# A nanobody against the HTH domain of ArcR

The target is the Crp-type HTH domain of the Staphylococcus aureus transcriptional regulator ArcR: KFAKDRIIKLLCHLCQTVGYDQDEFYEIKQFLTIQLMSDMAGISRETAGHIIHELKDEKLVVKDHKNWLVSKHL

The starting nanobody is: QVQLQESGGGLVQPGGSLRLSCAASGFPFSLRWMSWVRQAPGEGREWVSRISSTDRKTYYADSVKGRFTIARDNVKNTLYLLMDSLKSDDTAVYYCARTSRGRDGEFTVDYWGQGTQVTVSS

This is the structural model for those sequences.
């Protein structure tokens, strides 16, 4: 639960600081891998991967090539 | 691979109408701002119209407002530009563009289509 909250806070922060407006989503165009997210959130890569998979299943996050689309309702 | 393929250009008389289409593939079309941009001979590129991902927000350059209509079909991944009351000044290559709005509020083009020629001539 804490790990998921950390990933969500990270994504929201990135959206607020470097996000591009894509209407219903923010687009993060900066280099951002699962490993980097895990490092920034202070959790294991495996845990971050599971959380991101869950967020994708909920359609709250979409990976488009190297960019991340994050729902404004995250 | 991102692809944007325009069609529907051609030669038309002043006062005529054309419908441009842009078939999109290789990306989540339904999540993206899309735009039309044109380039007249010897001129820079001029934005024409843009449309939000859900088609609820449409914007037009003053030069085409009231004459052109932008539309999208998110099922067919197709962008449209309906052009009415065409004038010689509308002669240009028209580009479909995938765009994003930066933090400065300005739109930038992420990907360009190949372009389709529209010629308005008496």
């Amino acid at each position: 639960k804490f790990a998921k909250d950390r990933i969500i806070k990270l994504l929201c922060h990135l959206c607020q600081t470097v996000g591009y407006d894509q209407d219903e989503f923010y687009e993060i165009k900066q280099f951002l891998t699962i490993q980097l997210m895990s490092d920034m959130a202070g959790i294991s890569r495996e845990t971050a991967g599971h959380i991101i998979h869950e967020l994708k299943d909920e359609k709250l996050v979409v990976k488009d090539h190297k960019n991340w689309l994050v729902s404004k309702h995250l | 691979q991102v692809q944007l393929q325009e069609s529907g250009g051609g030669l038309v008389q002043p006062g005529g109408s054309l419908r441009l289409s842009c078939a999109a593939s290789g990306f989540p079309f339904s999540l993206r701002w899309m735009s039309w941009v044109r380039q007249a001979p010897g001129e820079g590129r001029e934005w024409v119209s843009r449309i939000s991902s859900t088609d609820r927000k449409t914007y037009y350059a003053d030069s085409v407002k009231g004459r052109f209509t932008i539309a999208r079909d998110n099922v067919k991944n197709t962008l449209y530009l309906l052009m009415d009351s065409l004038k010689s000044d509308d002669t240009a290559v028209y580009y479909c563009a995938r765009t994003s709005r930066g933090r400065d509020g300005e739109f930038t083009v992420d990907y360009w289509g190949q372009g389709t020629q529209v010629t308005v001539s008496s």

The site runs from a helix end at target C15–T17 through the strands and acidic turn of Y20–E27 to K29, and also takes in V62–L69. The nanobody's CDR1 covers target F25, V62, D64 and L69, CDR2 gathers around D23, and CDR3 follows the strand at D21 toward the helix. Numbering is sequential along each chain, with no antibody scheme.

The structures are computed, and each effect reflects how a structure prediction model scores the interface, with nothing measured. Every variant is made from the current lead, initially the starting nanobody, and compared with it.

## Along the target's D21–D23 segment

The first mutation is R101H in CDR3, where the arginine lies against target D21 and pairs with it backbone to backbone. The variant is predicted to bind worse. Histidine keeps the backbone hydrogen bond but loses the packing, which suggests that the side chain matters too, through its reach or its charge near this acidic stretch.

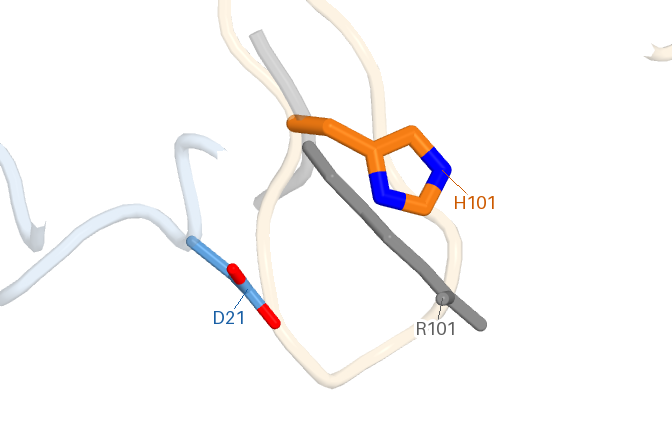
R101H beside target D21, with the old side chain in gray, the new one in orange and the target in blue. Dashes in these pictures mark polar contacts in a single prediction; the text goes by what most predictions agree on, which may be fewer bonds.

In CDR1, R32H replaces an arginine that forms salt bridges with target E27 and D64 and rests on L69. The score hardly moves. Histidine gives up those contacts and leans on target Q22, while binder R98 picks up a salt bridge to target E27, perhaps offsetting the loss.

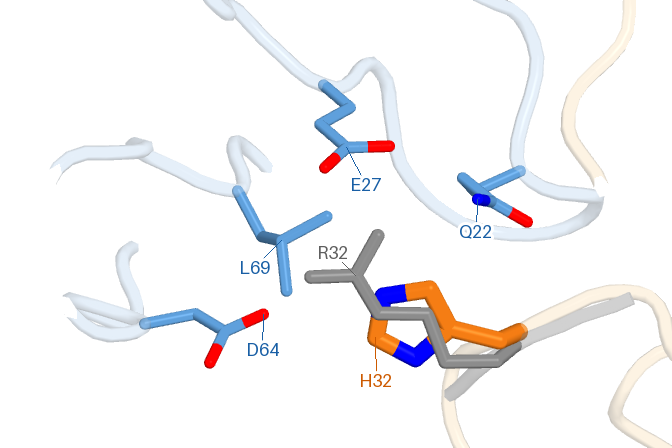
R32H among target Q22, E27, D64 and L69.

W33R and T108L come together. The tryptophan lies against target Q22 and makes a backbone hydrogen bond to it, while the threonine only grazes target Y20 and K29. Predicted binding is about the same. The nanobody shifts, R33 forms a salt bridge with target D23, and L108 finds no lasting contact. The new bridge may compensate for the hydrogen bonds that binder S53 loses to the same aspartate.

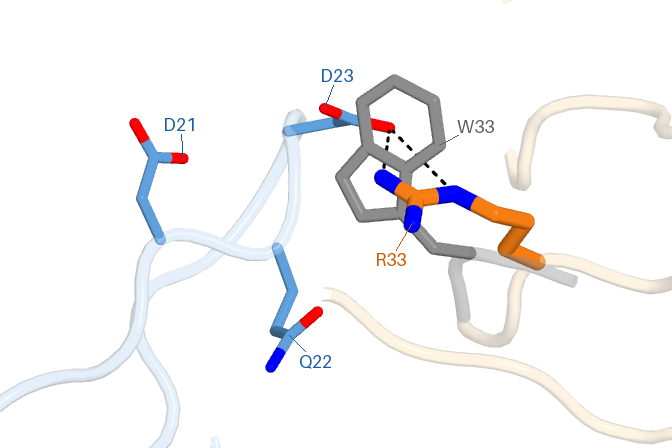
W33R with target D21, Q22 and D23.

Another pair, T54K and R101K, changes a threonine whose backbone bonds to target D23 and the arginine lying along target D21. By the score, this variant is level with the current lead. Both lysines preserve the old contacts, and K54 also reaches target E24. Lysine seems a reasonable substitute at 101, being long and positive as well, although the two mutations could mask each other.

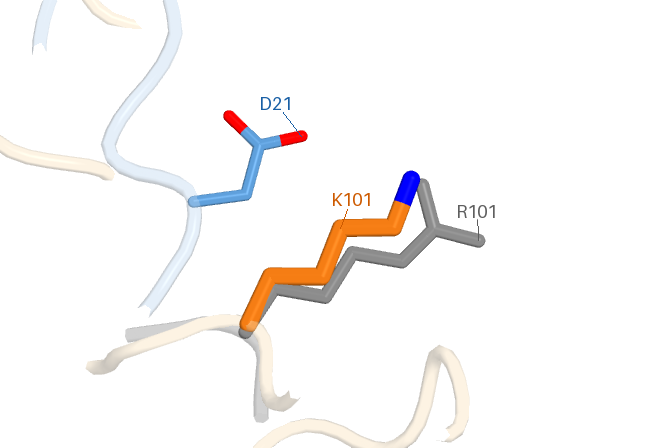
R101K next to target D21.

S52H with R101L alters the serine touching target D23 and, again, the arginine on target D21. The combination is inferior by the score. H52 hydrogen-bonds to target D23 and contacts E24, but L101 trades the backbone pairing with target D21 for a bond to Q22. Losing that pairing and the positive charge may be the cost, though the histidine could share the blame.

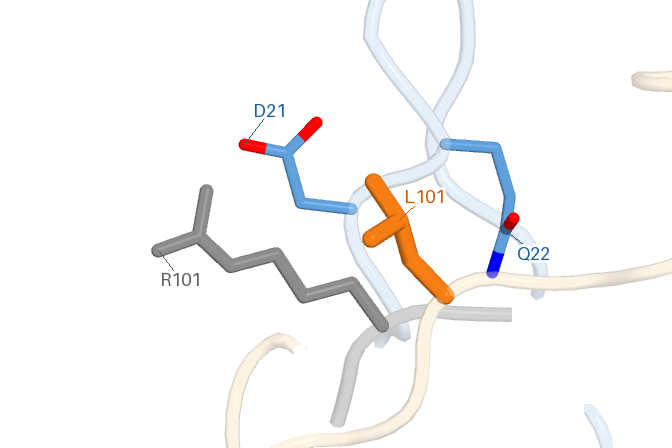
R101L with target D21 and Q22.

Binder S100 sits against target Y20 and hydrogen-bonds to K29. With S100L, the nanobody is predicted to bind worse. Leucine still touches the tyrosine but has no hydroxyl for the lysine, and the backbone bonds from binder W33 and T99 to target Q22 disappear. A small polar residue probably fits this spot more comfortably.

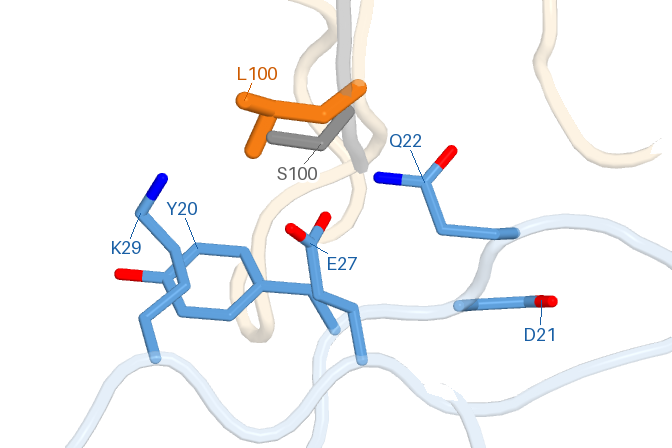
S100L amid target Y20, D21, Q22, E27 and K29.

W33L puts a smaller hydrophobic residue in place of the tryptophan on target Q22. The result is inferior by the score. Leucine touches target Q22 and D23 but lacks the backbone bond to Q22, and binder S53 loses its hydrogen bonds to target D23. Unlike arginine at this position, leucine offers no polar interaction in return, which may contribute.

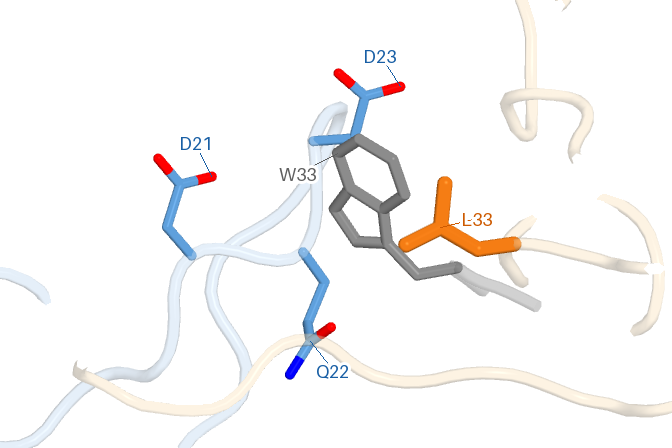
W33L facing target D21, Q22 and D23.

## CDR1 and its neighbors D64 and Q22

P28T exchanges a proline resting on target D64 for a residue that can donate hydrogen bonds. The variant is predicted to bind about as well as the current lead. Threonine bonds to that aspartate through both backbone and side chain, while binder R98 moves its salt bridge from target D64 to E27. The gains and losses may simply cancel.

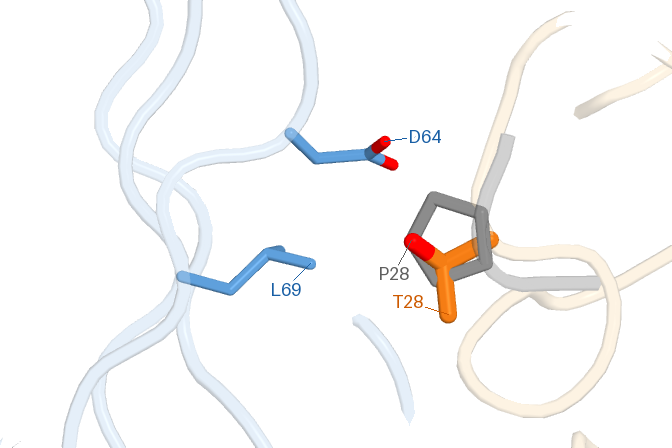
P28T near target D64 and L69.

W33N places a short amide where the tryptophan meets target Q22. The score is essentially unchanged. The nanobody settles differently, N33 only brushes target D23, and binder R101 gains a hydrogen bond to the backbone of target D21. Both polar replacements at 33 are thus tolerated with a shifted pose, but the contacts do not really explain why asparagine fares better than leucine.

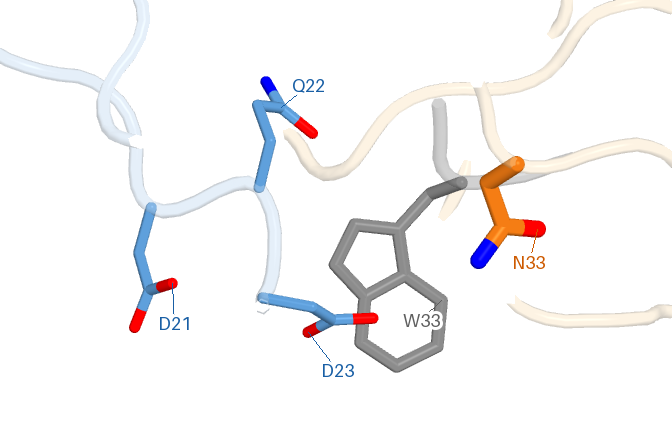
W33N alongside target D21, Q22 and D23.

Binder F27 makes only glancing contact with target D64, and F27H swaps its ring for a more polar one. Predicted binding stays much the same. Histidine is just as peripheral, so this position probably contributes little directly.

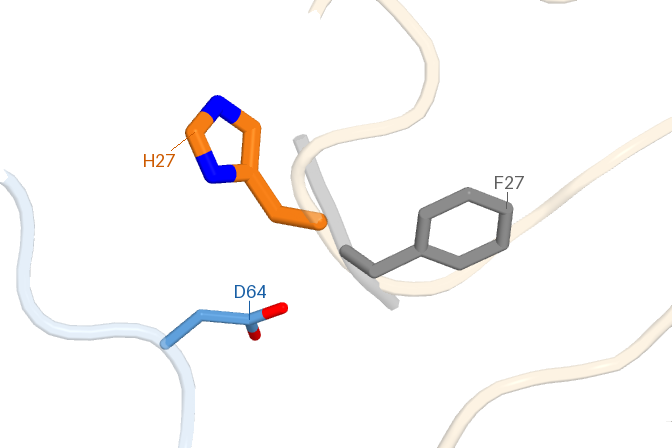
F27H and target D64.

## CDR2 and CDR3 at the acidic surface

S53N changes a serine that nestles against target D23 and hydrogen-bonds to it through both backbone and hydroxyl. This variant is predicted to bind worse. Asparagine lets go of the aspartate and bonds to target E24, and binder W33 loses its hold on target Q22. The close fit at this turn likely depends on serine's small size.

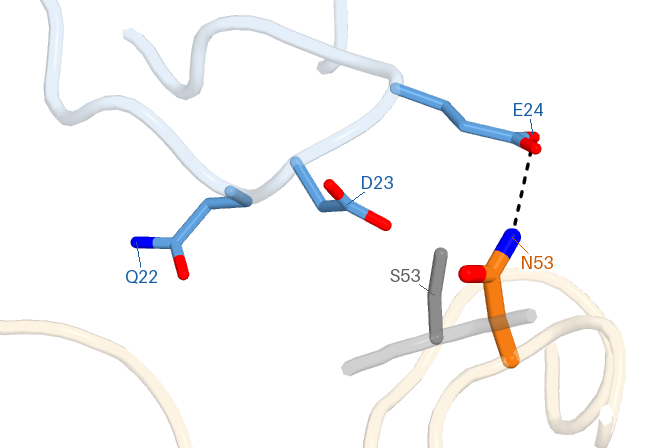
S53N by target Q22, D23 and E24.

R101T brings a short, branched side chain to the position that pairs with target D21. By the score it is far inferior. Threonine hydrogen-bonds to that residue's backbone, but the backbone-to-backbone pairing and the packing are gone, as are the backbone bonds from binder W33 and T99 to target Q22. Beyond removing a charge, the mutation appears to disturb how the loop lies along the strand.

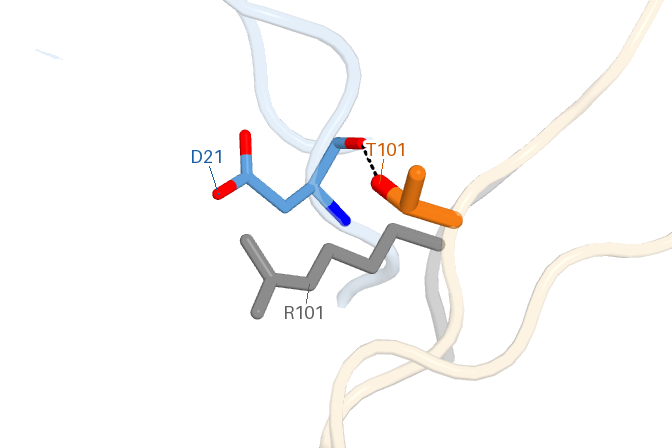
R101T at target D21.

T54Y and R101M together replace the threonine bonded to target D23 and the arginine against target D21. Predicted binding is much worse. Y54 loses the backbone bond and lies on target E24, whereas M101 keeps both the pairing and the packing. Methionine has length without charge, so the result fits a preference for a cation at 101, but the tyrosine could equally be responsible.

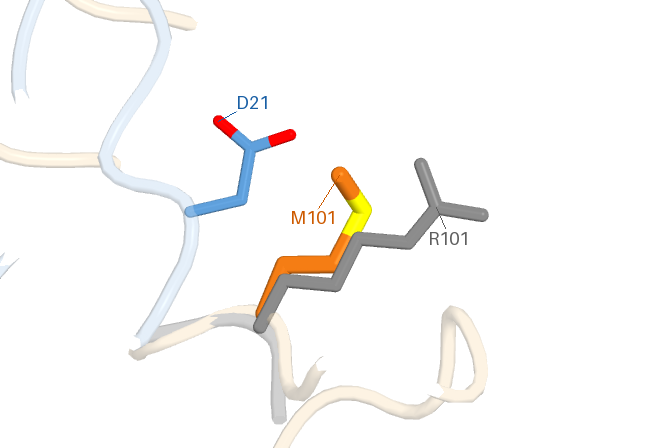
R101M beside target D21.

## Around target D64

R98E reverses the charge of a CDR3 residue that forms a salt bridge with target D64. The variant is inferior by the score, leaving the starting nanobody as the current lead. Glutamate now sits close to the aspartate. Since P28T loses the same bridge without a net penalty, repulsion is the likelier cause.

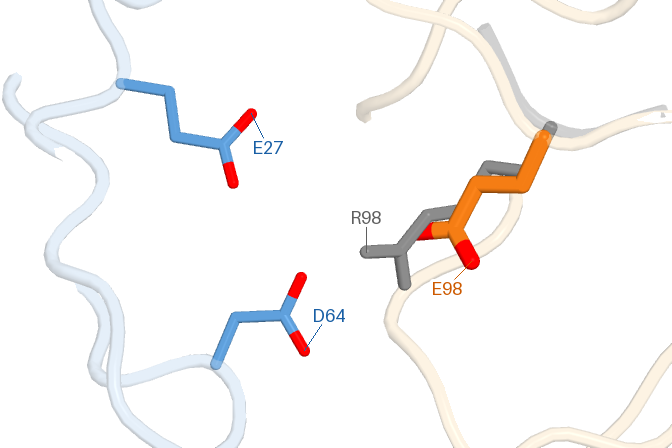
R98E with target E27 and D64.

P28I and T99Q change the proline on target D64 and the threonine whose backbone bonds to target Q22. This variant is predicted to bind better, and it becomes the current lead with both mutations. I28 keeps the packing on the aspartate and adds a backbone hydrogen bond that proline cannot donate. Q99 retains its backbone bond, and neighboring binder S100 now touches target Q22. Threonine at 28 also makes the new backbone bond, without benefit, so the gain may come from isoleucine's packing, from the glutamine, or from both.

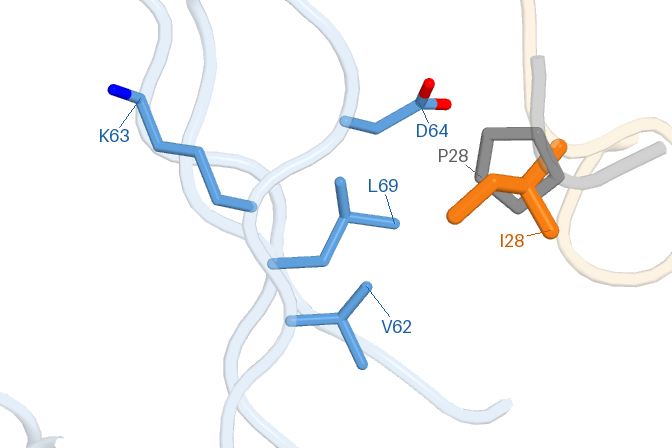
P28I near target V62, K63, D64 and L69.

On this background, R32Y replaces the arginine that bridges target E27 and D64 and touches L69. The variant is superior by the score, and the tyrosine is carried forward. Its ring lies against target Q22, D64 and L69, and it hydrogen-bonds to D64. Histidine, on the earlier background, reaches only the glutamine and makes no difference, so the advantage plausibly comes from spanning both sides of the site.

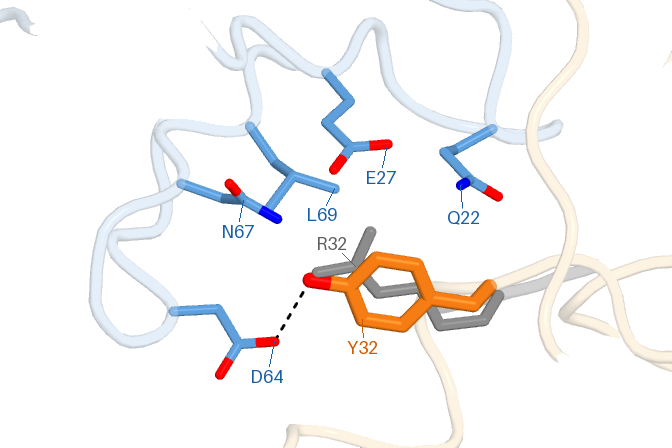
R32Y among target Q22, E27, D64, N67 and L69.

## The CDR2 rim and the hydrophobic patch

D55G removes a CDR2 side chain that has no persistent contact with the target. The variant is predicted to bind slightly better and becomes the current lead. Glycine makes no stable contact either, so direct interactions do not account for the change. It may help to remove a negative charge from a loop facing target D23 and E24, or to give that loop more freedom to turn.

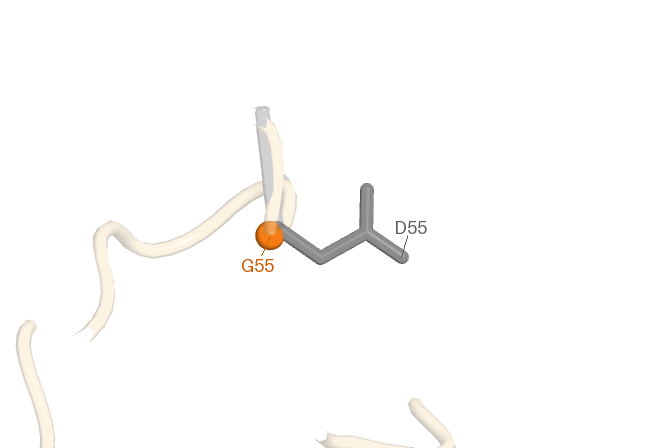
D55G, with no target residue near enough to be drawn.

L31F enlarges the CDR1 residue that covers the hydrophobic patch of target F25, V62 and L69. It is slightly inferior by the score, so leucine stays. Phenylalanine touches the same residues, but binder Y32 loses contact with target L69 and gains a hydrogen bond to N67. The larger ring may be crowding its neighbor.

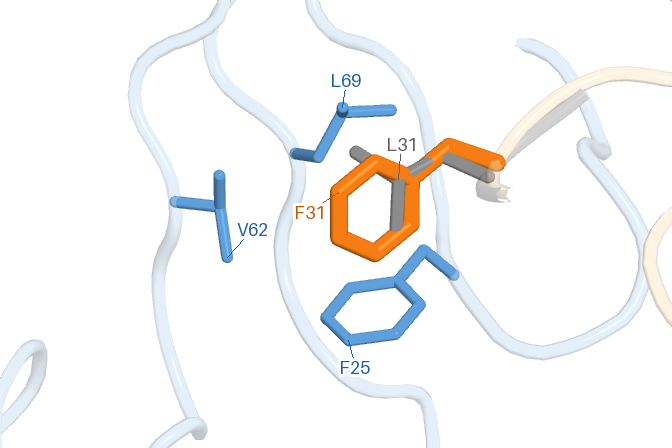
L31F against target F25, V62 and L69.

## What the site wants from a binder

The best design carries P28I, R32Y, D55G and T99Q. It is predicted to bind far better than the starting nanobody, and its interface is modelled with confidence.

Its sequence is: QVQLQESGGGLVQPGGSLRLSCAASGFIFSLYWMSWVRQAPGEGREWVSRISSTGRKTYYADSVKGRFTIARDNVKNTLYLLMDSLKSDDTAVYYCARQSRGRDGEFTVDYWGQGTQVTVSS

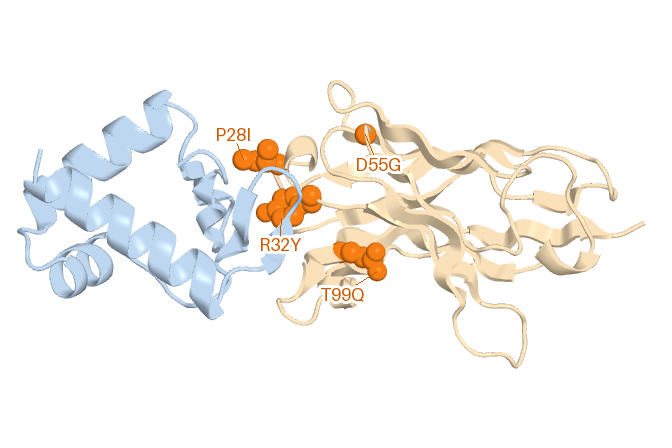
The whole final complex, with the target in pale blue, the nanobody in pale orange and the side chains that differ from the start as orange spheres.

In CDR1, the predictions favor leucine at 31 on the target's hydrophobic patch and tyrosine at 32 reaching across target Q22, D64 and L69. Isoleucine at 28 and glutamine at 99 in CDR3 are favored as a pair, with their separate contributions unknown. Binder W33 holds target Q22, although polar replacements can be accommodated in a shifted pose.

In CDR2, they favor a small serine at 53 bonded to target D23, supported by binder S52, T54 and K57, with a slight preference for glycine over aspartate at 55. In CDR3, they favor serine at 100 beside target Y20 and K29, and a long, positive side chain at 101 with its backbone paired to target D21.

The changes to avoid, by these predictions, are an acid at binder position 98 next to target D64, a short or uncharged residue at 101, leucine at 33, and extra bulk at 53, 100 or, more mildly, 31. Overall, the favored binder preserves the hydrogen bonds along target D21–D23 and packs closely around target D64 and L69, even at the expense of salt bridges.